# Designing a minibinder against an HMA domain

How does a small protein grip a surface that mixes exposed strand backbone, hydrophobic patches and charged side chains? It has to satisfy hydrogen bonds and cover the greasy spots without stranding a charge. The target here is an HMA domain-containing protein from Amygdaloideae, and the binder has 63 residues.

Target: MQQKIVIKVQLTSENCRTKALKIAAEAKGVSNVCIDVEKAEVEVIGVGVDAVSLAKSLEKQLGFASIVSVGEVKKTRGARASHSNSMDIKLYSLSTL

Starting binder: PSEERELLKSIAKAFGIKDEEEVIRFIKKLEEAFKNPGPYRLYISKLPNGKVEVTVEPIEASQ

Co-folded model of the target and the binder:
Amino acid sequence: MQQKIVIKVQLTSENCRTKALKIAAEAKGVSNVCIDVEKAEVEVIGVGVDAVSLAKSLEKQLGFASIVSVGEVKKTRGARASHSNSMDIKLYSLSTL
Amino acid sequence: PSEERELLKSIAKAFGIKDEEEVIRFIKKLEEAFKNPGPYRLYISKLPNGKVEVTVEPIEASQ
């Protein structure tokens, strides 16, 4: 069972982003990490990930961490932004202008 | 700084990257992403073949 965990954090510096990545990457079972600098969120996808332990580690290193959501995921690990670009590039005119 | 480089190496190791050439590429990609002046999303994915993909998606603020 794969889980998707989203955690709100503080990303006040470049070092904070690197620490967040390190903590998420070192969490047991994590296979995907996303850092959203605008929302200041860390998203992880993995198997058997302990969301509470991850949030506590992030809080300790970054000063603040709050779990936003925890859910199940049934998605292959090959998906990334470039994949959706191949689907949507030609049709951006419908949504963007 | 060399301190941040050591953290980045730790991240590469955590994702299972062992090839020195691939570690260097991973570190450079992240350093490039961190230089982005605007908001962005950074994605790091461990692929089934053992490779790690890094993608940076710039975010445009609403007007």

At the start, the binder's first strand pairs with the target's strand from S31 to V37, while its helices lie against target T18, L21, K22 and A25. Every structure and outcome here comes from computer prediction, with nothing measured in a lab. Each step edits the best binder so far, called the incumbent, and is compared with it.

## 1. Frankly, are L7D and K46L bad news for binding?

No, the predicted news is neutral, and the incumbent stays. In the binder's first helix, L7 rests on target T18 and K22. Aspartate keeps those contacts and forms salt bridges with target K19 and K22. On the strand, L46 retains the backbone hydrogen bond to target S31 but stops packing against it. The pose shifts, and gains may be offsetting losses.

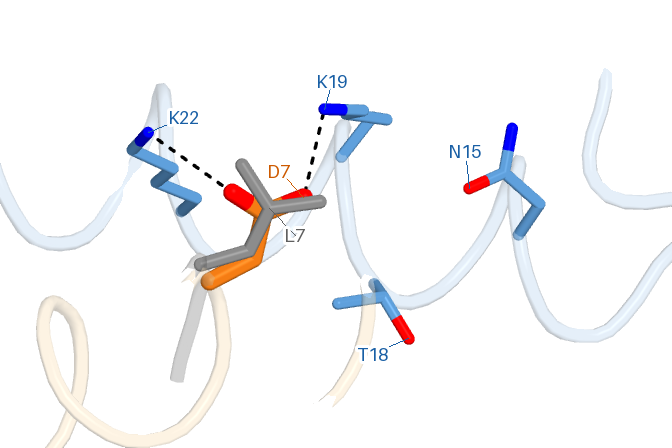
L7D is shown beside target N15, T18, K19 and K22, with the old side chain gray, the new one orange and target residues blue. The close-ups each come from a single predicted structure, whose polar contacts are dashed; the discussion ignores those that don't recur across predictions.

## 2. Might the E4M, K18T, F34Y and S45N variant bind more poorly?

No, it is predicted to bind better, and it becomes the incumbent. Binder E4 hydrogen-bonds to target T18 but sits near the like charge of target E14. Methionine packs on both, plausibly relieving repulsion. In the second helix, Y34 trades phenylalanine's packing on target R17, T18 and L21 for contact with E14 and a hydrogen bond to T18. Binder N45 keeps the hydrogen bond to target N32, and loop position 18 makes no steady contact before or after. No single edit can claim the gain.

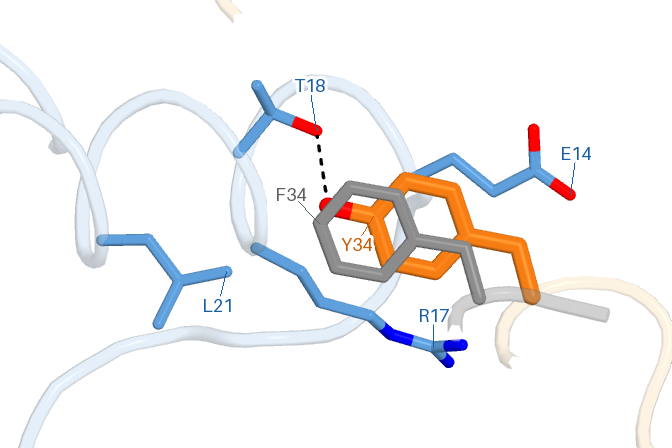
F34Y is shown with target E14, R17, T18 and L21.

## 3. Do E3P and L42E improve binding?

No, predicted binding is far worse, and the variant cannot be placed reliably on the target. Binder E3 has no steady contact, whereas L42 packs against target I35 and pairs with its backbone. Burying a carboxylate there is probably costly, though proline could also disturb the start of the helix.

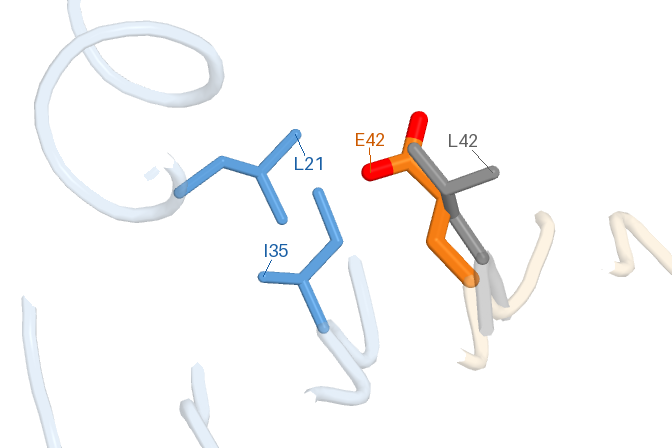
L42E is laid onto the earlier design's pose beside target L21 and I35.

## 4. After I11T and E57D, how does the binder compare with the incumbent?

Predicted binding is comparable, so neither edit is kept. Threonine, branched like isoleucine but smaller and more polar, touches the same target residues: T18, L21 and K22. Nearby helix contacts rearrange a little. Position 57, on the binder's second strand, has no steady contact with either side chain.

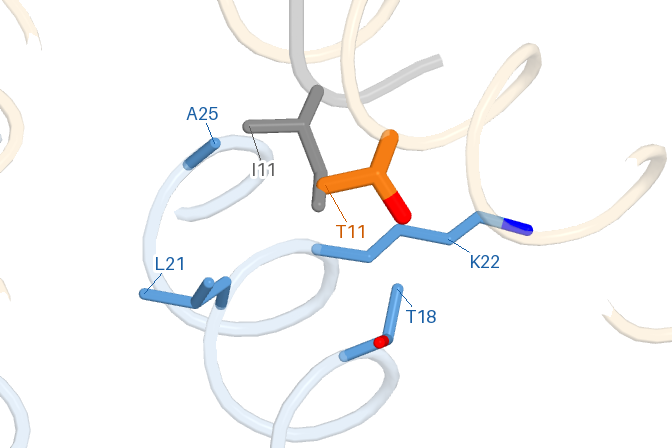
I11T is shown with target T18, L21, K22 and A25.

## 5. Would M4I and L42F make a stronger or a weaker candidate?

Much weaker, the prediction suggests, and no dependable pose emerges. The incumbent's M4 lies on target E14 and T18, and its L42 on target I35. Both replacements are hydrophobic, so shape is a likelier problem than polarity. A ring may crowd the strand interface, or isoleucine may fit the helix site poorly.

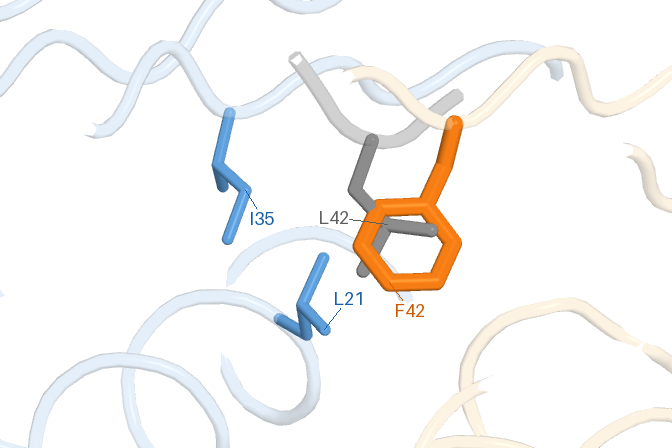
L42F is laid onto the earlier design's pose beside target L21 and I35.

## 6. Consider E3L, S10R, F15I and P48L: do they raise, lower or preserve binding?

They lower predicted binding sharply, leaving the pose uncertain. Binder F15 covers target A25 and V33, which a smaller isoleucine may fail to do. S10R puts a positive charge where serine touches target K22. Binder E3 and P48 have little or no contact, but any of these edits could contribute.

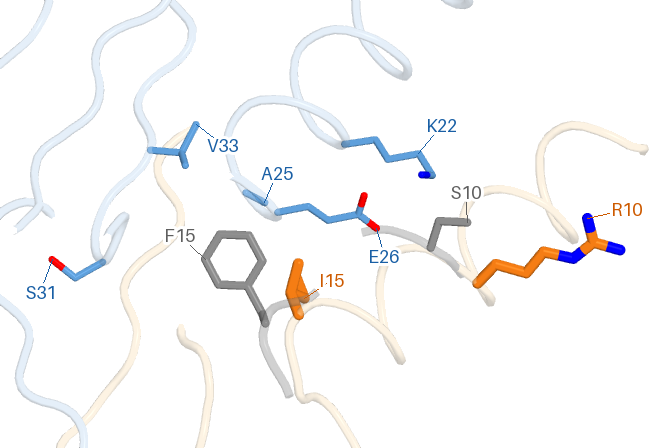
F15I and S10R are shown with target K22, A25, E26, S31 and V33.

## 7. Are I44V and K46P bad news for binding?

Yes, predicted binding suffers. Binder V44 preserves isoleucine's packing on target L21 and its backbone bond to V33. P46 touches target S31 and N32, but lysine's backbone bond to S31 disappears. Proline has no amide hydrogen to donate, so it may fray this end of the strand pairing.

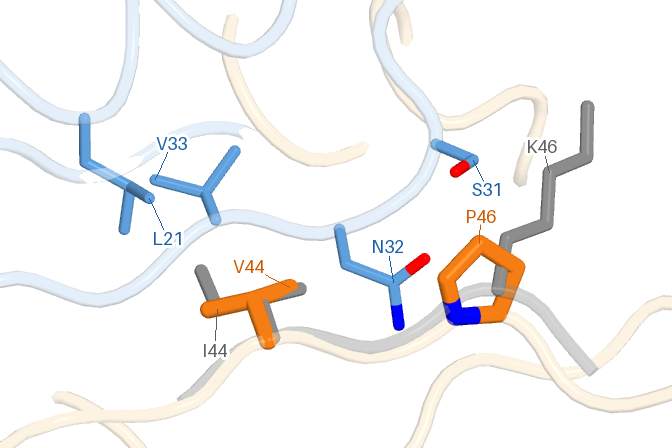
I44V and K46P are shown with target L21, S31, N32 and V33.

## 8. Might the L8Y and L42N variant be expected to bind more poorly?

Yes, much poorer binding is expected. Binder Y8 rests on target T18, as leucine does. N42 keeps the backbone bond to target I35 but gives up the side-chain packing, and the pose shifts. Backbone pairing may be insufficient without that hydrophobic contact, though the bulkier tyrosine could share the blame.

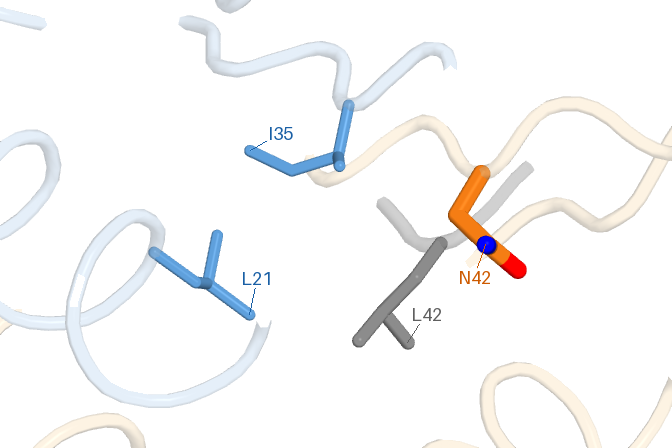
L42N is shown with target L21 and I35.

## 9. Do M4L, L8K, I44M and I59V improve binding?

No, they make predicted binding far worse. Binder L4 keeps methionine's contacts, and M44 adds packing on target V33 to that on L21. K8 exchanges packing on target T18 for a salt bridge with E14, while V59, in a loop, only grazes target E38, where isoleucine packs. Losing leucine at position 8 may matter, but the contacts do not readily explain so large a drop.

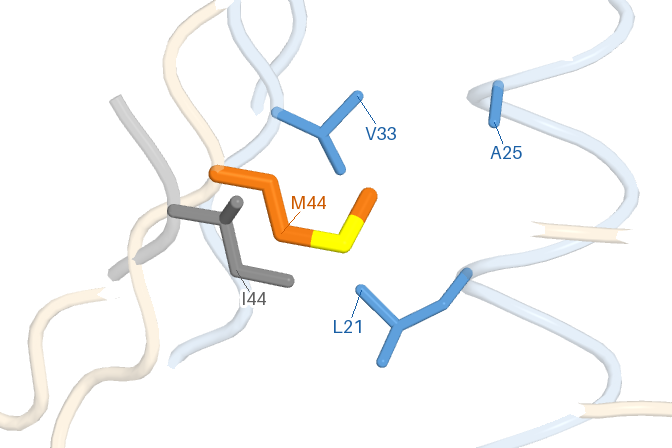
I44M is shown with target L21, A25 and V33.

## 10. Following I11V and Y40F, how does binding compare with the incumbent's?

It is predicted to be better, and both edits carry forward. Binder V11 still touches target T18, L21 and K22. F40 loses tyrosine's hydrogen bond to target R17 but keeps its packing and backbone bond with V37. The pose shifts, and binder Y34 and K46 gain hydrogen bonds to the backbone of target T18 and V30, respectively. Slightly smaller side chains may let the surfaces settle together.

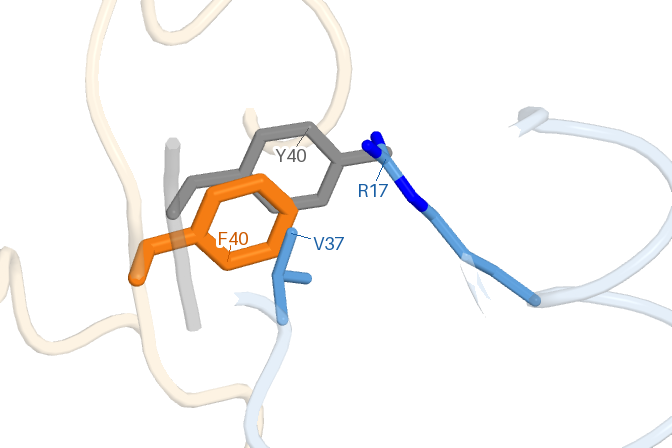
Y40F is shown with target R17 and V37.

## 11. Would the M4I and A61P variant be a stronger or a weaker candidate?

Weaker, according to the prediction. Binder M4 now spans target E14, N15 and T18, and isoleucine fails to reach T18. Binder K46 and I59 also lose contacts. Position 61 has no steady contact either way, which points toward M4I, although proline could act indirectly.

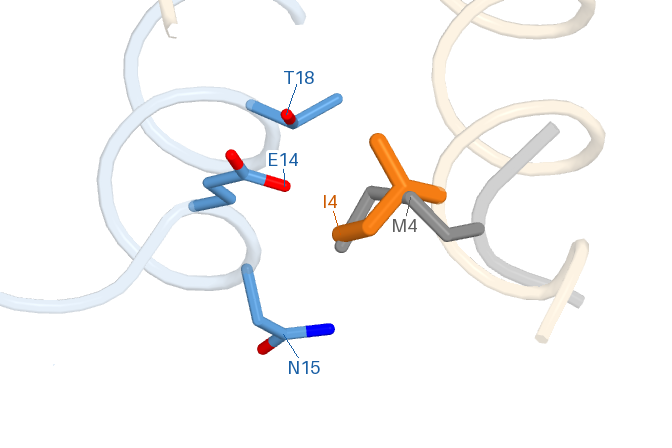
M4I is shown with target E14, N15 and T18.

## 12. Consider L42I and I44Y: is binding raised, lowered or preserved?

It is lowered in the prediction, and the strands slip out of register. Binder position 42 now pairs with target V33 instead of I35, and position 44 with S31 instead of V33. I42 takes over packing on target L21, Y44 reaches target V30, and binder F40 loses target V37. The tyrosine may be too large for the original site.

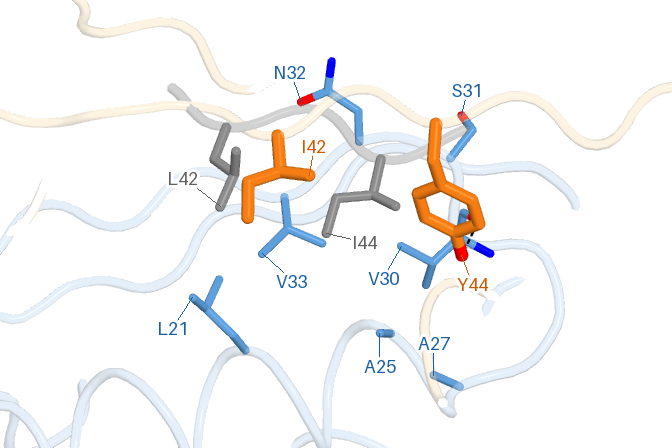
I44Y and L42I are shown near target L21, A25, A27 and V30 to V33, with the old binder laid onto the new pose.

## 13. Honestly, are M4I and K46L bad news for binding?

Yes, predicted binding suffers greatly. Binder I4 again misses target T18. L46 packs on target V30 and S31 and keeps the backbone pairing, but loses lysine's hydrogen bond to V30, and the pose shifts. The drop exceeds that in step 11, suggesting that K46L adds a cost here, although it was part of a neutral pair in step 1.

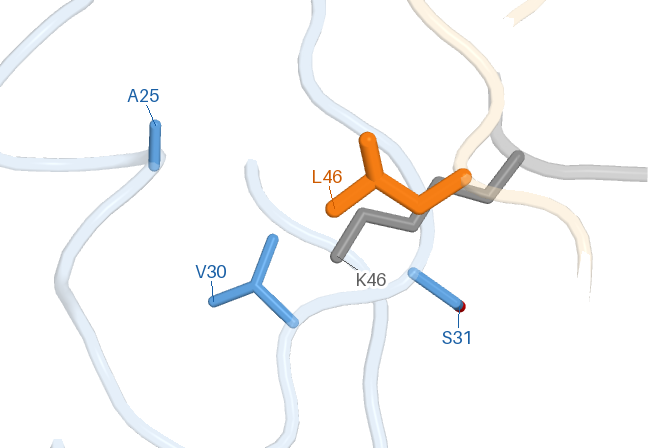
K46L is shown with target A25, V30 and S31.

## 14. Might S10E and T55I be expected to weaken binding?

No, the model favors this variant, and it becomes the incumbent. Binder E10 keeps serine's packing on target K22 and adds a salt bridge. On the second strand, T55 only brushes target S93, whereas I55 packs on M87 and I89 in the target's C-terminal stretch. The pose shifts, and binder I17, E22 and F26 gather around target Y92. Charge pairing and added hydrophobic burial could both help.

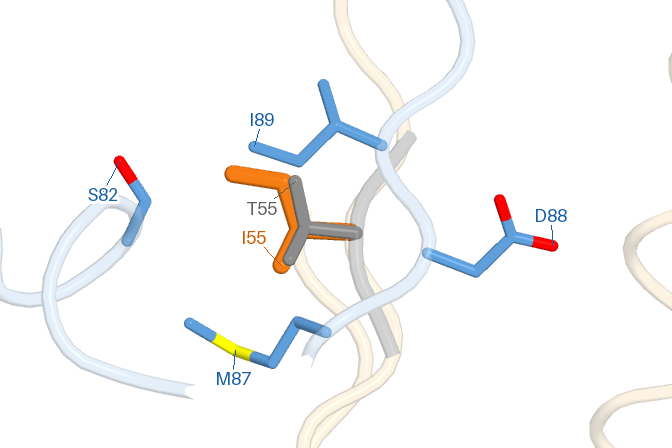
T55I is shown near target S82, M87, D88 and I89, with the old binder laid onto the new pose.

## 15. Do Y43W and K51A improve binding?

No, predicted binding is worse. Binder W43 rests on target C34, just as tyrosine does. On the second strand, A51 touches target Y92 but lacks lysine's hydrogen bond to S93. Binder I17 and E22 lose target Y92, and binder G50 loses its backbone bond to target L94. A looser hold on this stretch is a plausible cause.

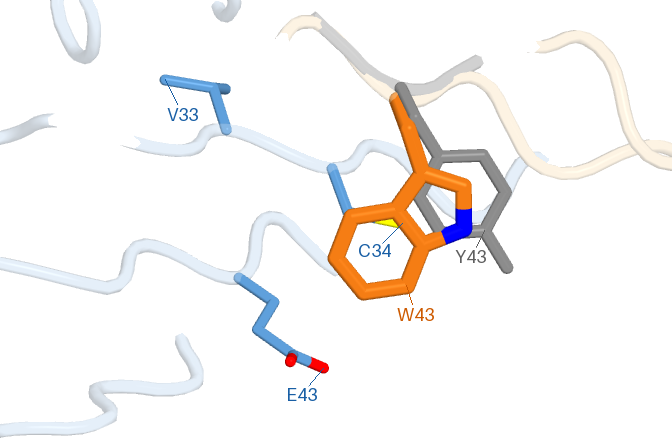
Y43W is shown with target V33, C34 and E43.

## 16. After L8Q, P39S, F40V and R41N, how does the binder compare with the incumbent?

Its predicted binding is far worse. Binder Q8 hardly reaches target T18, while S39 and V40 lose their hold on target E38 and V37. N41 gives up arginine's packing on target C34 and D36 and its salt bridge with D36. The pose shifts, and contacts with target Y92 fall away. The damage is too widespread to assign to one edit.

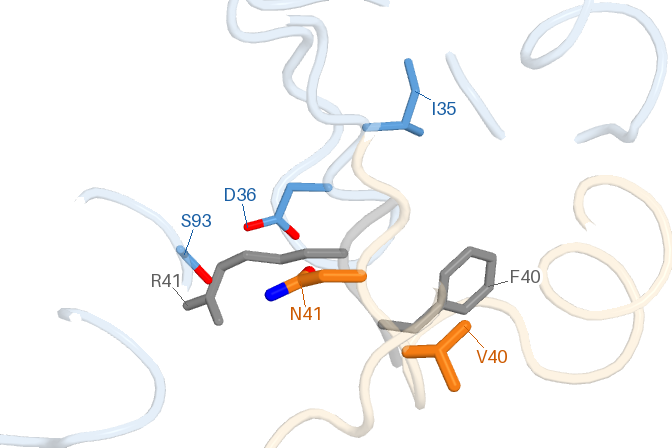
R41N and F40V are shown near target I35, D36 and S93, with the old binder laid onto the new pose.

## What does this target want from a binder?

The best design is the incumbent from step 14, carrying E4M, S10E, I11V, K18T, F34Y, Y40F, S45N and T55I. It is predicted to bind far better than the starting binder, with a confidently modelled interface.

Final binder: PSEMRELLKEVAKAFGITDEEEVIRFIKKLEEAYKNPGPFRLYINKLPNGKVEVIVEPIEASQ

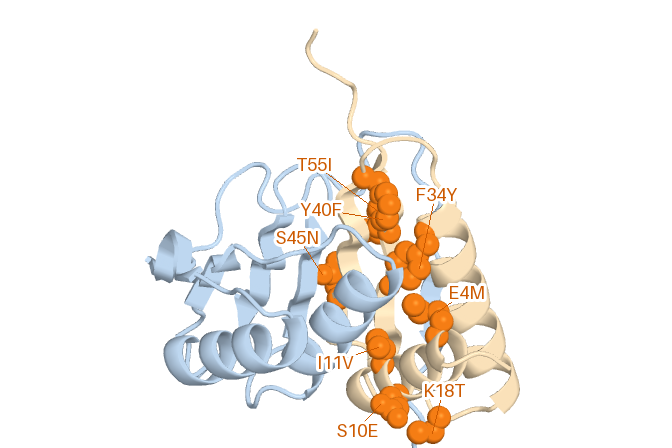
The final complex shows the target in pale blue, the binder in pale orange and side chains changed from the start as orange spheres.

The predictions favor a first strand paired in register with target S31, V33, I35 and V37. Along it, the binder has aromatic F40 on target V37, R41 pairing with target D36, aliphatic L42 and I44 on target I35 and L21, and K46 at the end.

Against the target's helix, they favor flexible, hydrophobic M4, leucine at position 8, acidic E10 opposite target K22, compact V11 and hydrogen-bonding Y34. Binder F15 covers target A25 and V33. The second strand pairs with target K90, Y92 and L94, with polar K51 at target S93 and hydrophobic I55 on target M87 and I89.

Because edits come in groups, these individual preferences remain inferences. The predictions argue against replacing binder L42, since charged, polar, aromatic and differently branched substitutes all appear in poorer variants. They also discourage isoleucine at position 4, polar residues at 8, a bulky ring at 44, proline at 46 and trimming the side chains at 39 to 41.